# Designing a minibinder against a DUF177 domain-containing protein

The surface covered by the binder runs along an acidic strand of the target, across a pair of tyrosines, and onto a helix and loop rich in hydrophobic side chains. The target is a DUF177 domain-containing protein from candidate phyla bacteria, and the binder has 87 residues, forming a short strand and three helices.

Target sequence: MFININEIKNGDKLEISFLEDKLDVDELGEMVLCRFVLTKLKTRVRIKGDVSFKLNITCARCLEVVTKQFNEKVDCIFERESPCIIKEEEIELTTTDTEKYYYAGDKVDITPLVRDTILLAIPIKPLCTPDCKGLCPYCGENLNEGDCKCKK

Starting binder: QRKRLRVFLNRKQLEIFFFFKRLFLKSMKQFIEDFSKDKGDESFKEFFKRSERESLKLLEKKIEKYFKDNPNGKKVLKFFRELYFEQ

Backbone model:
């Protein structure tokens, strides 16, 4: 999905939808909705807003697959790269580094931003509910659906 | 103080690097929260090192899944490992 920087006016509101097949994320449900506010200073573009989507996650404790709705905030900067230079002579890594995206020419591709946002939202330890009881270690019964009668 | 590193990454590789950094930090936050509940008698240094190792394992797994056909991903992962786990 490309945005032409010559068409950006500061404070422009942009609503974009992606089909899940554009993003190559297996857990992703139907559609992704992006609501962005764009600001531009010369060739630097700031994108702020949110990305709304559904993920099909497998609970780490009971193994049930559940669909969860996410609304992730974004605030990032796209900088134009030099068309004639590919050298990065030095990267200084400090705690103050601002994370950036890059674009060539006059077109900003927002697809990497959206895909990264979704991938980062995938839970490290996914649970169907915060208080999931999991499976019985003896019979494998889902304890959220009732007590098992396993004993000794 | 801050570690300076001289590396030649193109802009696409830098985008991937910043993504890996975000994922690693998110993973560290989660492991630190989880491990602080079940820390037992571990020292803070041991606890922090275990969280780093587990976060790197998770990062490698996600990279394998979501960047497997991306040669930039493998190069950036190698650089990321050298940066955070090299003495």
């Amino acid at each position: 999905m490309f945005i032409n920087i010559n068409e950006i006016k500061n404070g422009d509101k942009l609503e974009i939808s992606f089909l899940e097949d554009k993003l190559d994320v297996d857990e992703l449900g139907e559609m992704v909705l992006c609501r962005f506010v764009l600001t531009k200073l010369k060739t630097r573009v700031r994108i702020k807003g949110d990305v709304s989507f559904k993920l099909n996650i497998t609970c780490a404790r009971c193994l049930e697959v559940v669909t969860k709705q996410f609304n992730e905030k974004v605030d990032c900067i796209f900088e134009r790269e030099s068309p004639c230079i590919i050298k990065e002579e030095e990267i200084e890594l400090t705690t103050t580094d601002t994370e950036k995206y890059y674009y060539a020419g006059d077109k900003v591709d927002i697809t990497p931003l959206v895909r990264d946002t979704i991938l980062l939202a995938i839970p490290i330890k996914p649970l169907c509910t915060p208080d999931c009881k999991g499976l019985c270690p003896y019979c494998g019964e889902n304890l959220n659906e009732g007590d098992c009668k396993c004993k000794k | 103080q801050r570690k300076r590193l001289r590396v030649f990454l193109n802009r696409k590789q830098l985008e991937i690097f910043f993504f890996f950094k975000r994922l690693f930090l998110k993973s560290m936050k989660q492991f630190i929260e989880d491990f602080s509940k079940d820390k037992g008698d571990e020292s803070f240094k041991e606890f922090f090192k275990r969280s780093e190792r587990e976060s790197l394992k998770l990062l490698e797994k996600k990279i394998e899944k979501y960047f497997k056909d991306n040669p930039n991903g493998k190069k950036v992962l190698k650089f990321f490992r050298e940066l955070y786990f090299e003495q």

All structures and effects here are computed by a predictive model, and none is confirmed by experiment. Each mutant is compared with the template, the best design so far. Mutations are always in the binder.

## The helices and the binder's strand

Tyr66, in helix 2, hydrogen-bonds to target Glu27, makes a backbone hydrogen bond with target Arg115, and rests against target Leu119 and Ile122. What does p.Tyr66Phe do?

Prediction: Computed binding goes down sharply, and the model finds no reliable pose. Phenylalanine lacks only the hydroxyl, which suggests that the bond to Glu27 matters.

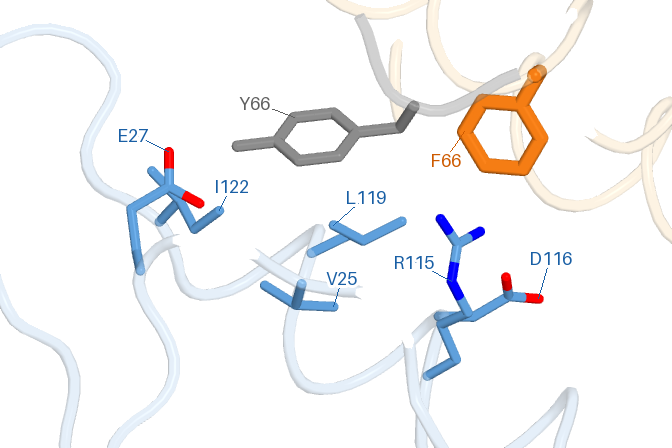
The p.Tyr66Phe mutant is overlaid on the template's pose near target Glu27, Arg115, Leu119 and Ile122, with the old side chain gray, the new one orange and target residues blue. In every panel, a dashed line is a polar contact in that particular model; some don't hold up in repeat predictions, and the text doesn't count them.

Leu58, also in helix 2, lies against target Ile124. How does p.Leu58Lys fare?

Prediction: It is far inferior by the score. Lys58 finds no lasting partner, and binder Lys26 and Gln30 lose contacts with the same target loop, although the strands gain backbone bonds. A charge probably suits this hydrophobic spot poorly.

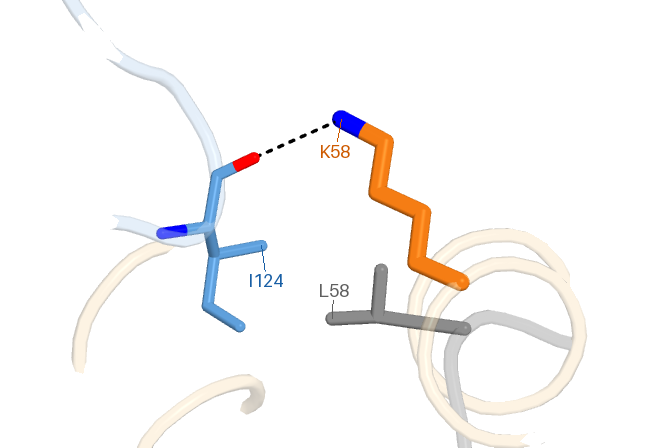
The p.Leu58Lys site is shown with target Ile124.

Val7, in the strand, only grazes target Glu89 and Ile91. What follows from p.Val7Met?

Prediction: Computed binding is essentially unchanged, and the template stays. Met7 merely brushes Ile91, so the longer side chain seems to add little.

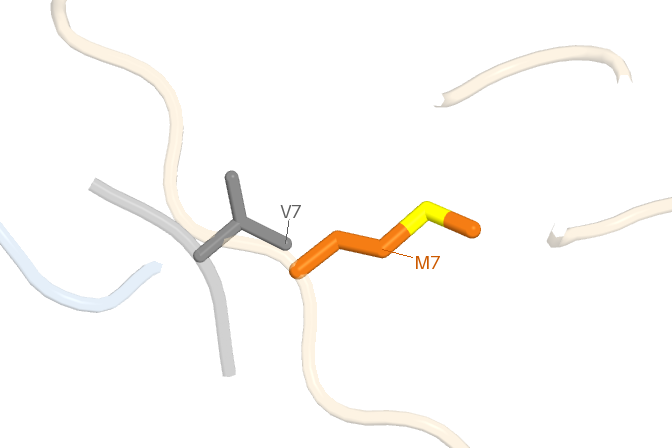
The p.Val7Met site has no target residue close enough to draw.

Phe31, in helix 1, lightly touches target Ile124, while Tyr66 contacts target Glu27, Arg115, Leu119 and Ile122. What if p.Phe31Met and p.Tyr66Ile come together?

Prediction: The mutant is predicted to bind much more weakly. Met31 has no persistent contact, and Ile66 keeps only Leu119. Losing the Glu27 bond may again contribute, but the two effects cannot be separated.

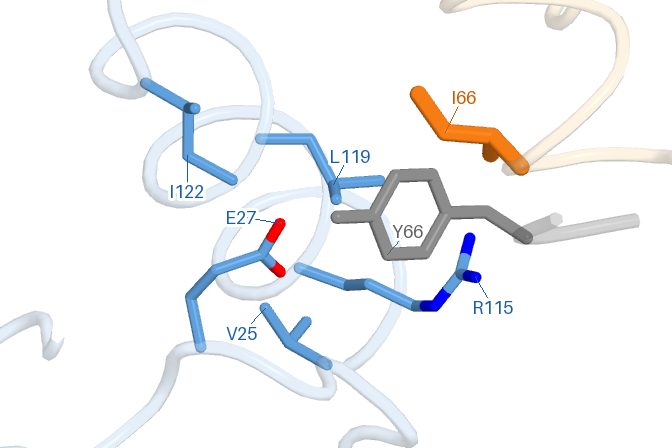
The p.Tyr66Ile site is shown with target Glu27, Arg115, Leu119 and Ile122.

Phe8, in the strand, leans on target Glu88. What is the effect of p.Phe8Lys?

Prediction: It is expected to enhance affinity, and this mutant becomes the template. Lys8 still lies against Glu88, and binder Arg11 gains a salt bridge to target Glu89. A positive side chain plausibly suits this acidic stretch better than an aromatic ring.

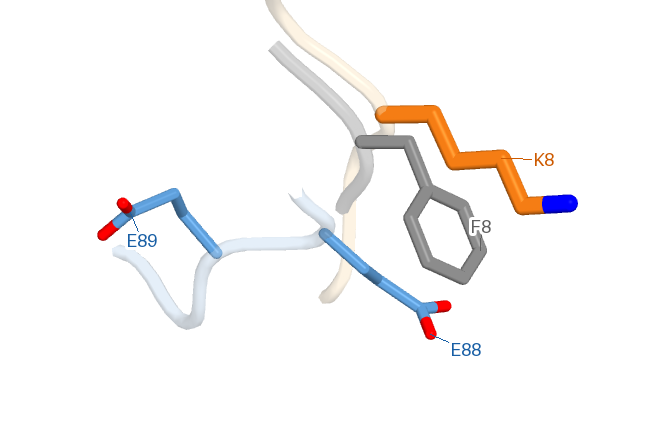
The p.Phe8Lys site is shown with target Glu88 and Glu89.

Arg6, in the strand, skims target Glu90, and Lys12, in helix 1, has no regular partner. How do p.Arg6Lys and p.Lys12Phe fare together?

Prediction: The pair is expected to hurt greatly, and no dependable pose emerges. Such sparse starting contacts explain neither the loss nor which mutation causes it.

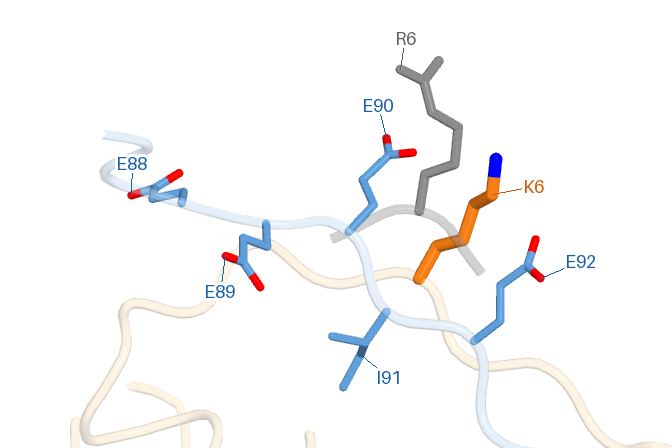
The p.Arg6Lys site is shown beside target residues Glu88 to Glu92.

## The face formed by helices 1 and 2

Tyr66 still bonds to target Glu27 while resting on target Leu119 and Ile122. What happens with p.Tyr66Trp?

Prediction: Computed binding falls steeply, with no trustworthy pose. Tryptophan can donate a hydrogen bond, but from a different point on a larger ring. All three replacements lack tyrosine's hydroxyl, whose placement probably counts.

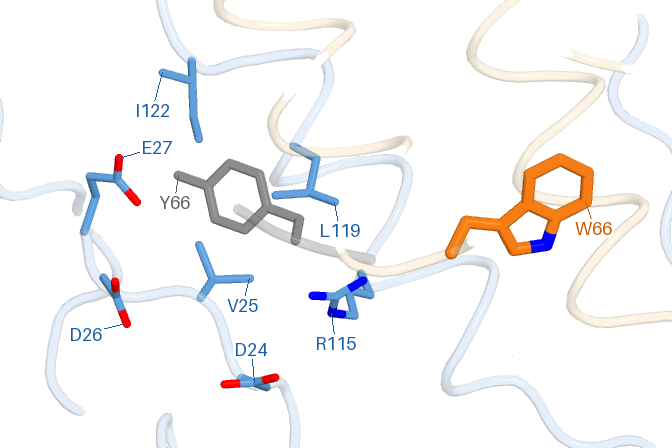
The p.Tyr66Trp mutant is overlaid on the template's pose near target Glu27, Arg115, Leu119 and Ile122.

Glu15, in helix 1, lies against target Tyr101 and Tyr102 and hydrogen-bonds to the latter's backbone. What does p.Glu15Ile bring?

Prediction: It is expected to reduce affinity greatly, and the pose becomes uncertain. Isoleucine's side chain cannot accept a hydrogen bond, a likely cause.

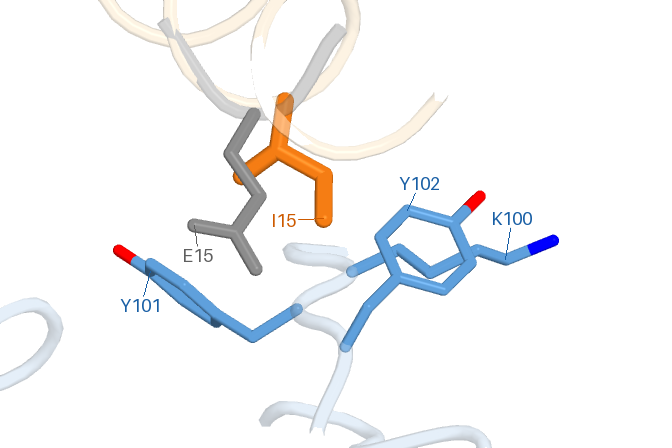
The p.Glu15Ile mutant is overlaid on the template's pose near target Lys100, Tyr101 and Tyr102.

Arg22, in helix 1, forms a salt bridge with target Glu99 and presses on target Leu120. How does p.Arg22His compare?

Prediction: The mutant is far inferior by the score and cannot be placed with confidence. Histidine is shorter and mostly neutral, so it probably cannot sustain the salt bridge.

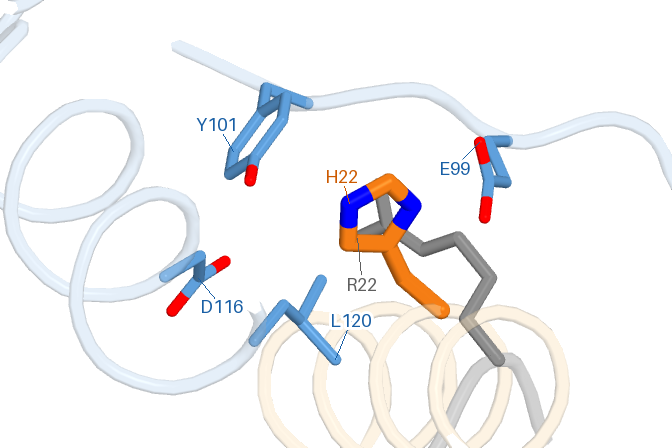
The p.Arg22His site is shown with target Glu99, Tyr101, Asp116 and Leu120.

Lys62, in helix 2, makes only glancing contact with target Leu119 and Ile122. What comes of p.Lys62His?

Prediction: Much weaker binding is predicted. His62 just grazes target Arg115. New contacts form with target Tyr101 and Lys125, but the salt bridges from binder Arg11 to target Glu89 and binder Lys65 to target Glu27 disappear. The interface appears to shift.

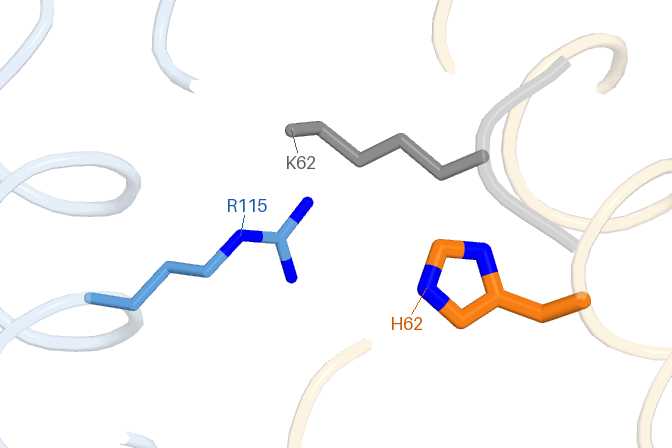
The p.Lys62His site is shown near target Arg115, with the old binder overlaid on the new pose.

Leu5, in the strand, brushes target Ile91, and Glu15 bonds to the backbone of target Tyr102. What about p.Leu5Gly with p.Glu15Asp?

Prediction: Computed binding drops a long way. Gly5 scarcely meets target Glu89, Asp15 loses the backbone bond, and binder Arg11 loses its salt bridge. Aspartate may be too short, and glycine may loosen the strand; either could be responsible.

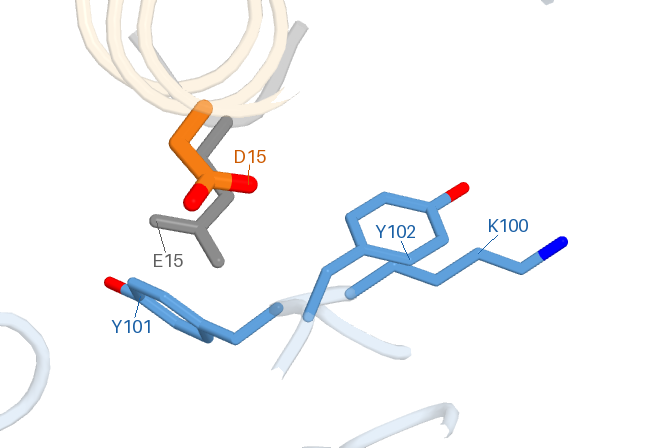
The p.Glu15Asp site is shown with target Lys100, Tyr101 and Tyr102.

Arg11, in helix 1, sits against target Glu81 and Tyr102 and forms a salt bridge with target Glu89. What does p.Arg11Gln do?

Prediction: It is expected to hurt badly, leaving no convincing pose. Neutral glutamine presumably cannot replace a positive charge between two glutamates.

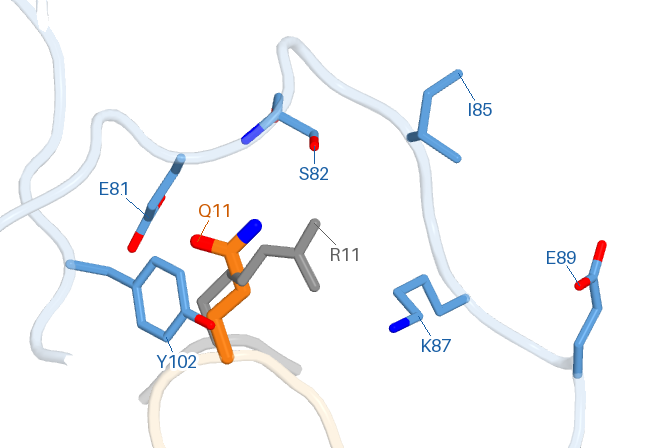
The p.Arg11Gln site is shown with target Glu81, Ile85, Glu89 and Tyr102.

Leu14, in helix 1, nestles against target Ile91 and Tyr102, while Lys62 grazes target Leu119 and Ile122. How do p.Leu14Lys and p.Lys62Phe act together?

Prediction: The mutant is predicted to bind far more weakly. Lys14 leaves Ile91 and forms a salt bridge with target Glu89, while binder Arg11 loses its own. Phe62 has no stable contact, and binder Lys65 and Tyr66 lose their bonds to target Glu27. The new ion pair seems poor compensation, though neither mutation is isolated.

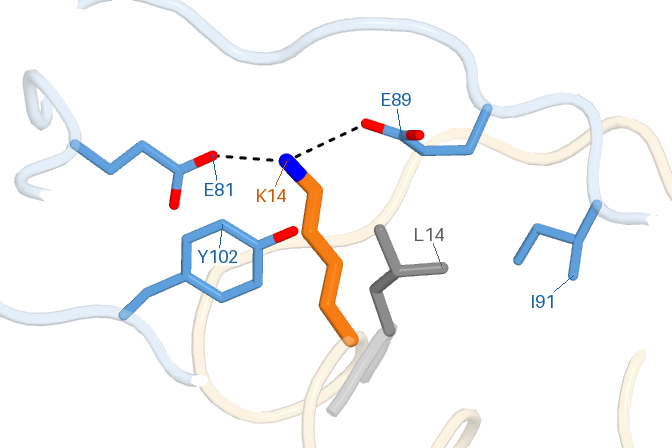
The p.Leu14Lys site is shown with target Glu81, Glu89, Ile91 and Tyr102.

Glu15 contacts target Tyr101 and Tyr102, and Phe67, in the loop after helix 2, skims target Arg115 and Leu119. What results from p.Glu15Phe with p.Phe67Asp?

Prediction: A large reduction in affinity is expected, and no pose is well supported. Phenylalanine cannot make Glu15's hydrogen bond, but the new charge at position 67 may also contribute.

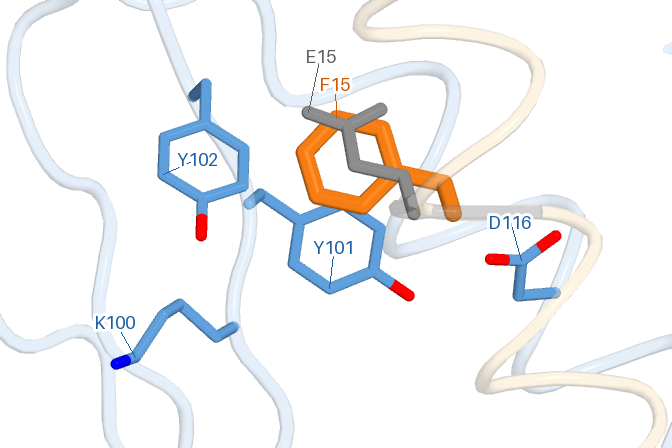
The p.Glu15Phe mutation is overlaid on the template's pose near target Lys100, Tyr101, Tyr102 and Asp116.

## The target's strand and neighbouring patches

Leu9, in the binder's strand, only lightly meets target Lys87 and Ile91 in the current template. How does p.Leu9Ile compare?

Prediction: It is superior by the score and joins Lys8 in the template. Ile9 settles against Ile91 and pairs its backbone with target Glu89. Binder Lys3 and Asn10 gain hydrogen bonds to the backbones of target Thr95 and Ile86. Beta-branched residues favor strands, which may steady the pairing.

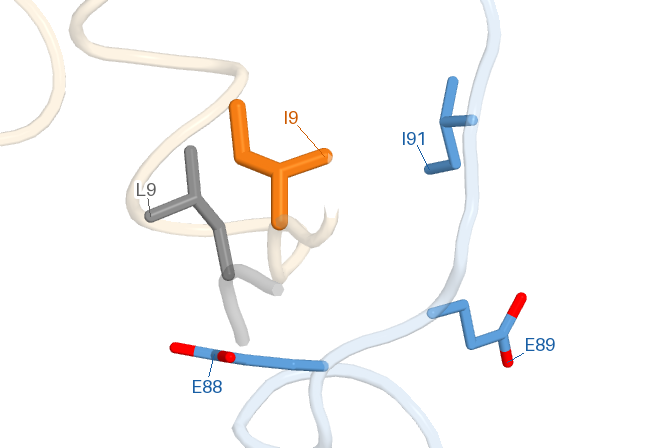
The p.Leu9Ile site is shown with target Glu88, Glu89 and Ile91.

Glu15 still touches both target tyrosines and bonds to the backbone of Tyr102. What is the effect of p.Glu15Gln?

Prediction: Computed binding goes down, though less drastically than in the other mutants at this position. Gln15 keeps the same contacts, so they do not explain the loss. A charged carboxylate may be the stronger acceptor, and aspartate may lack the reach to use it.

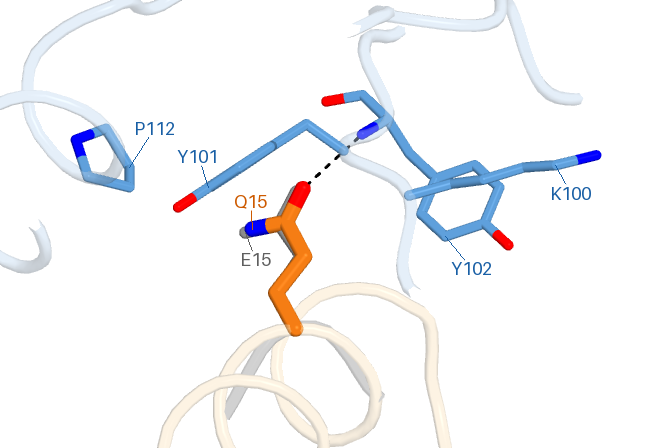
The p.Glu15Gln site is shown with target Lys100, Tyr101, Tyr102 and Pro112.

Arg2, in the N-terminal loop, rests on target Thr96, and Lys62 just reaches target Leu119 and Ile122. What happens with p.Arg2Glu and p.Lys62Arg?

Prediction: The mutant is predicted to bind more tightly and becomes the template. Glu2 lies against target Thr94 and Thr96 and hydrogen-bonds to the latter. Arg62 rests on Ile122 and bonds to the backbones of target Ile122 and Pro123, plausibly using reach and donor groups that histidine and phenylalanine cannot match. The credit cannot be divided between the mutations.

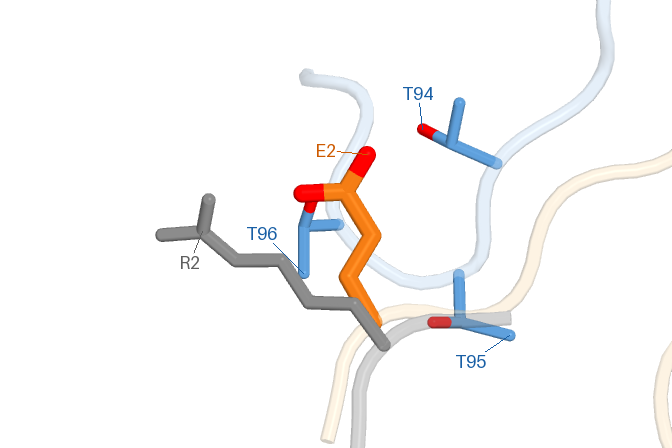
The p.Arg2Glu site is shown with target Thr94, Thr95 and Thr96.

## The whole interface

The best design carries p.Arg2Glu, p.Phe8Lys, p.Leu9Ile and p.Lys62Arg. It is far superior to the start by the score, and its interface is predicted with confidence.

Final binder: QEKRLRVKINRKQLEIFFFFKRLFLKSMKQFIEDFSKDKGDESFKEFFKRSERESLKLLEKRIEKYFKDNPNGKKVLKFFRELYFEQ

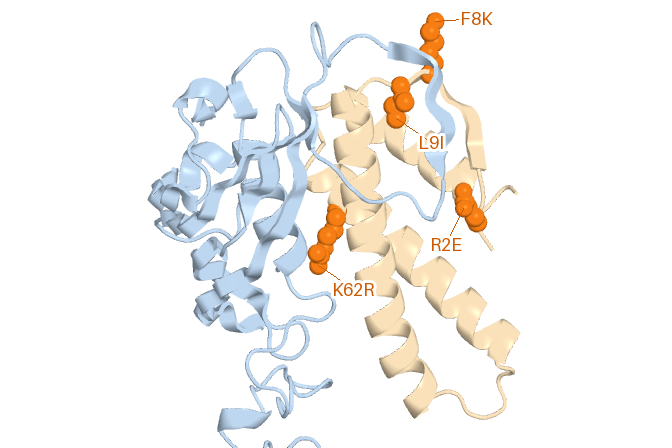
The final complex shows the target in pale blue, the binder in pale orange and the side chains that differ from the start as orange spheres.

The predictions favor a binder strand that pairs with the target's backbone from Glu89 to Thr95, with positive Lys8 beside target Glu88 and beta-branched Ile9 against target Ile91. Position 7 accepts valine or methionine.

In helix 1, they favor long positive side chains at Arg11, facing target Glu81 and Glu89, and at Arg22, facing target Glu99. Glu15 supplies a full-length carboxylate for the backbone of target Tyr102. In helix 2, they favor hydrophobic Leu58 against target Ile124, and Tyr66 with its hydroxyl toward target Glu27. Glu2 and Arg62 add hydrogen bonds and are supported only as a pair.

The changes to avoid, by these predictions, are removing the charge at binder positions 11, 15 or 22, placing lysine at 58 or a ring at 62, and replacing Tyr66, even with another aromatic residue.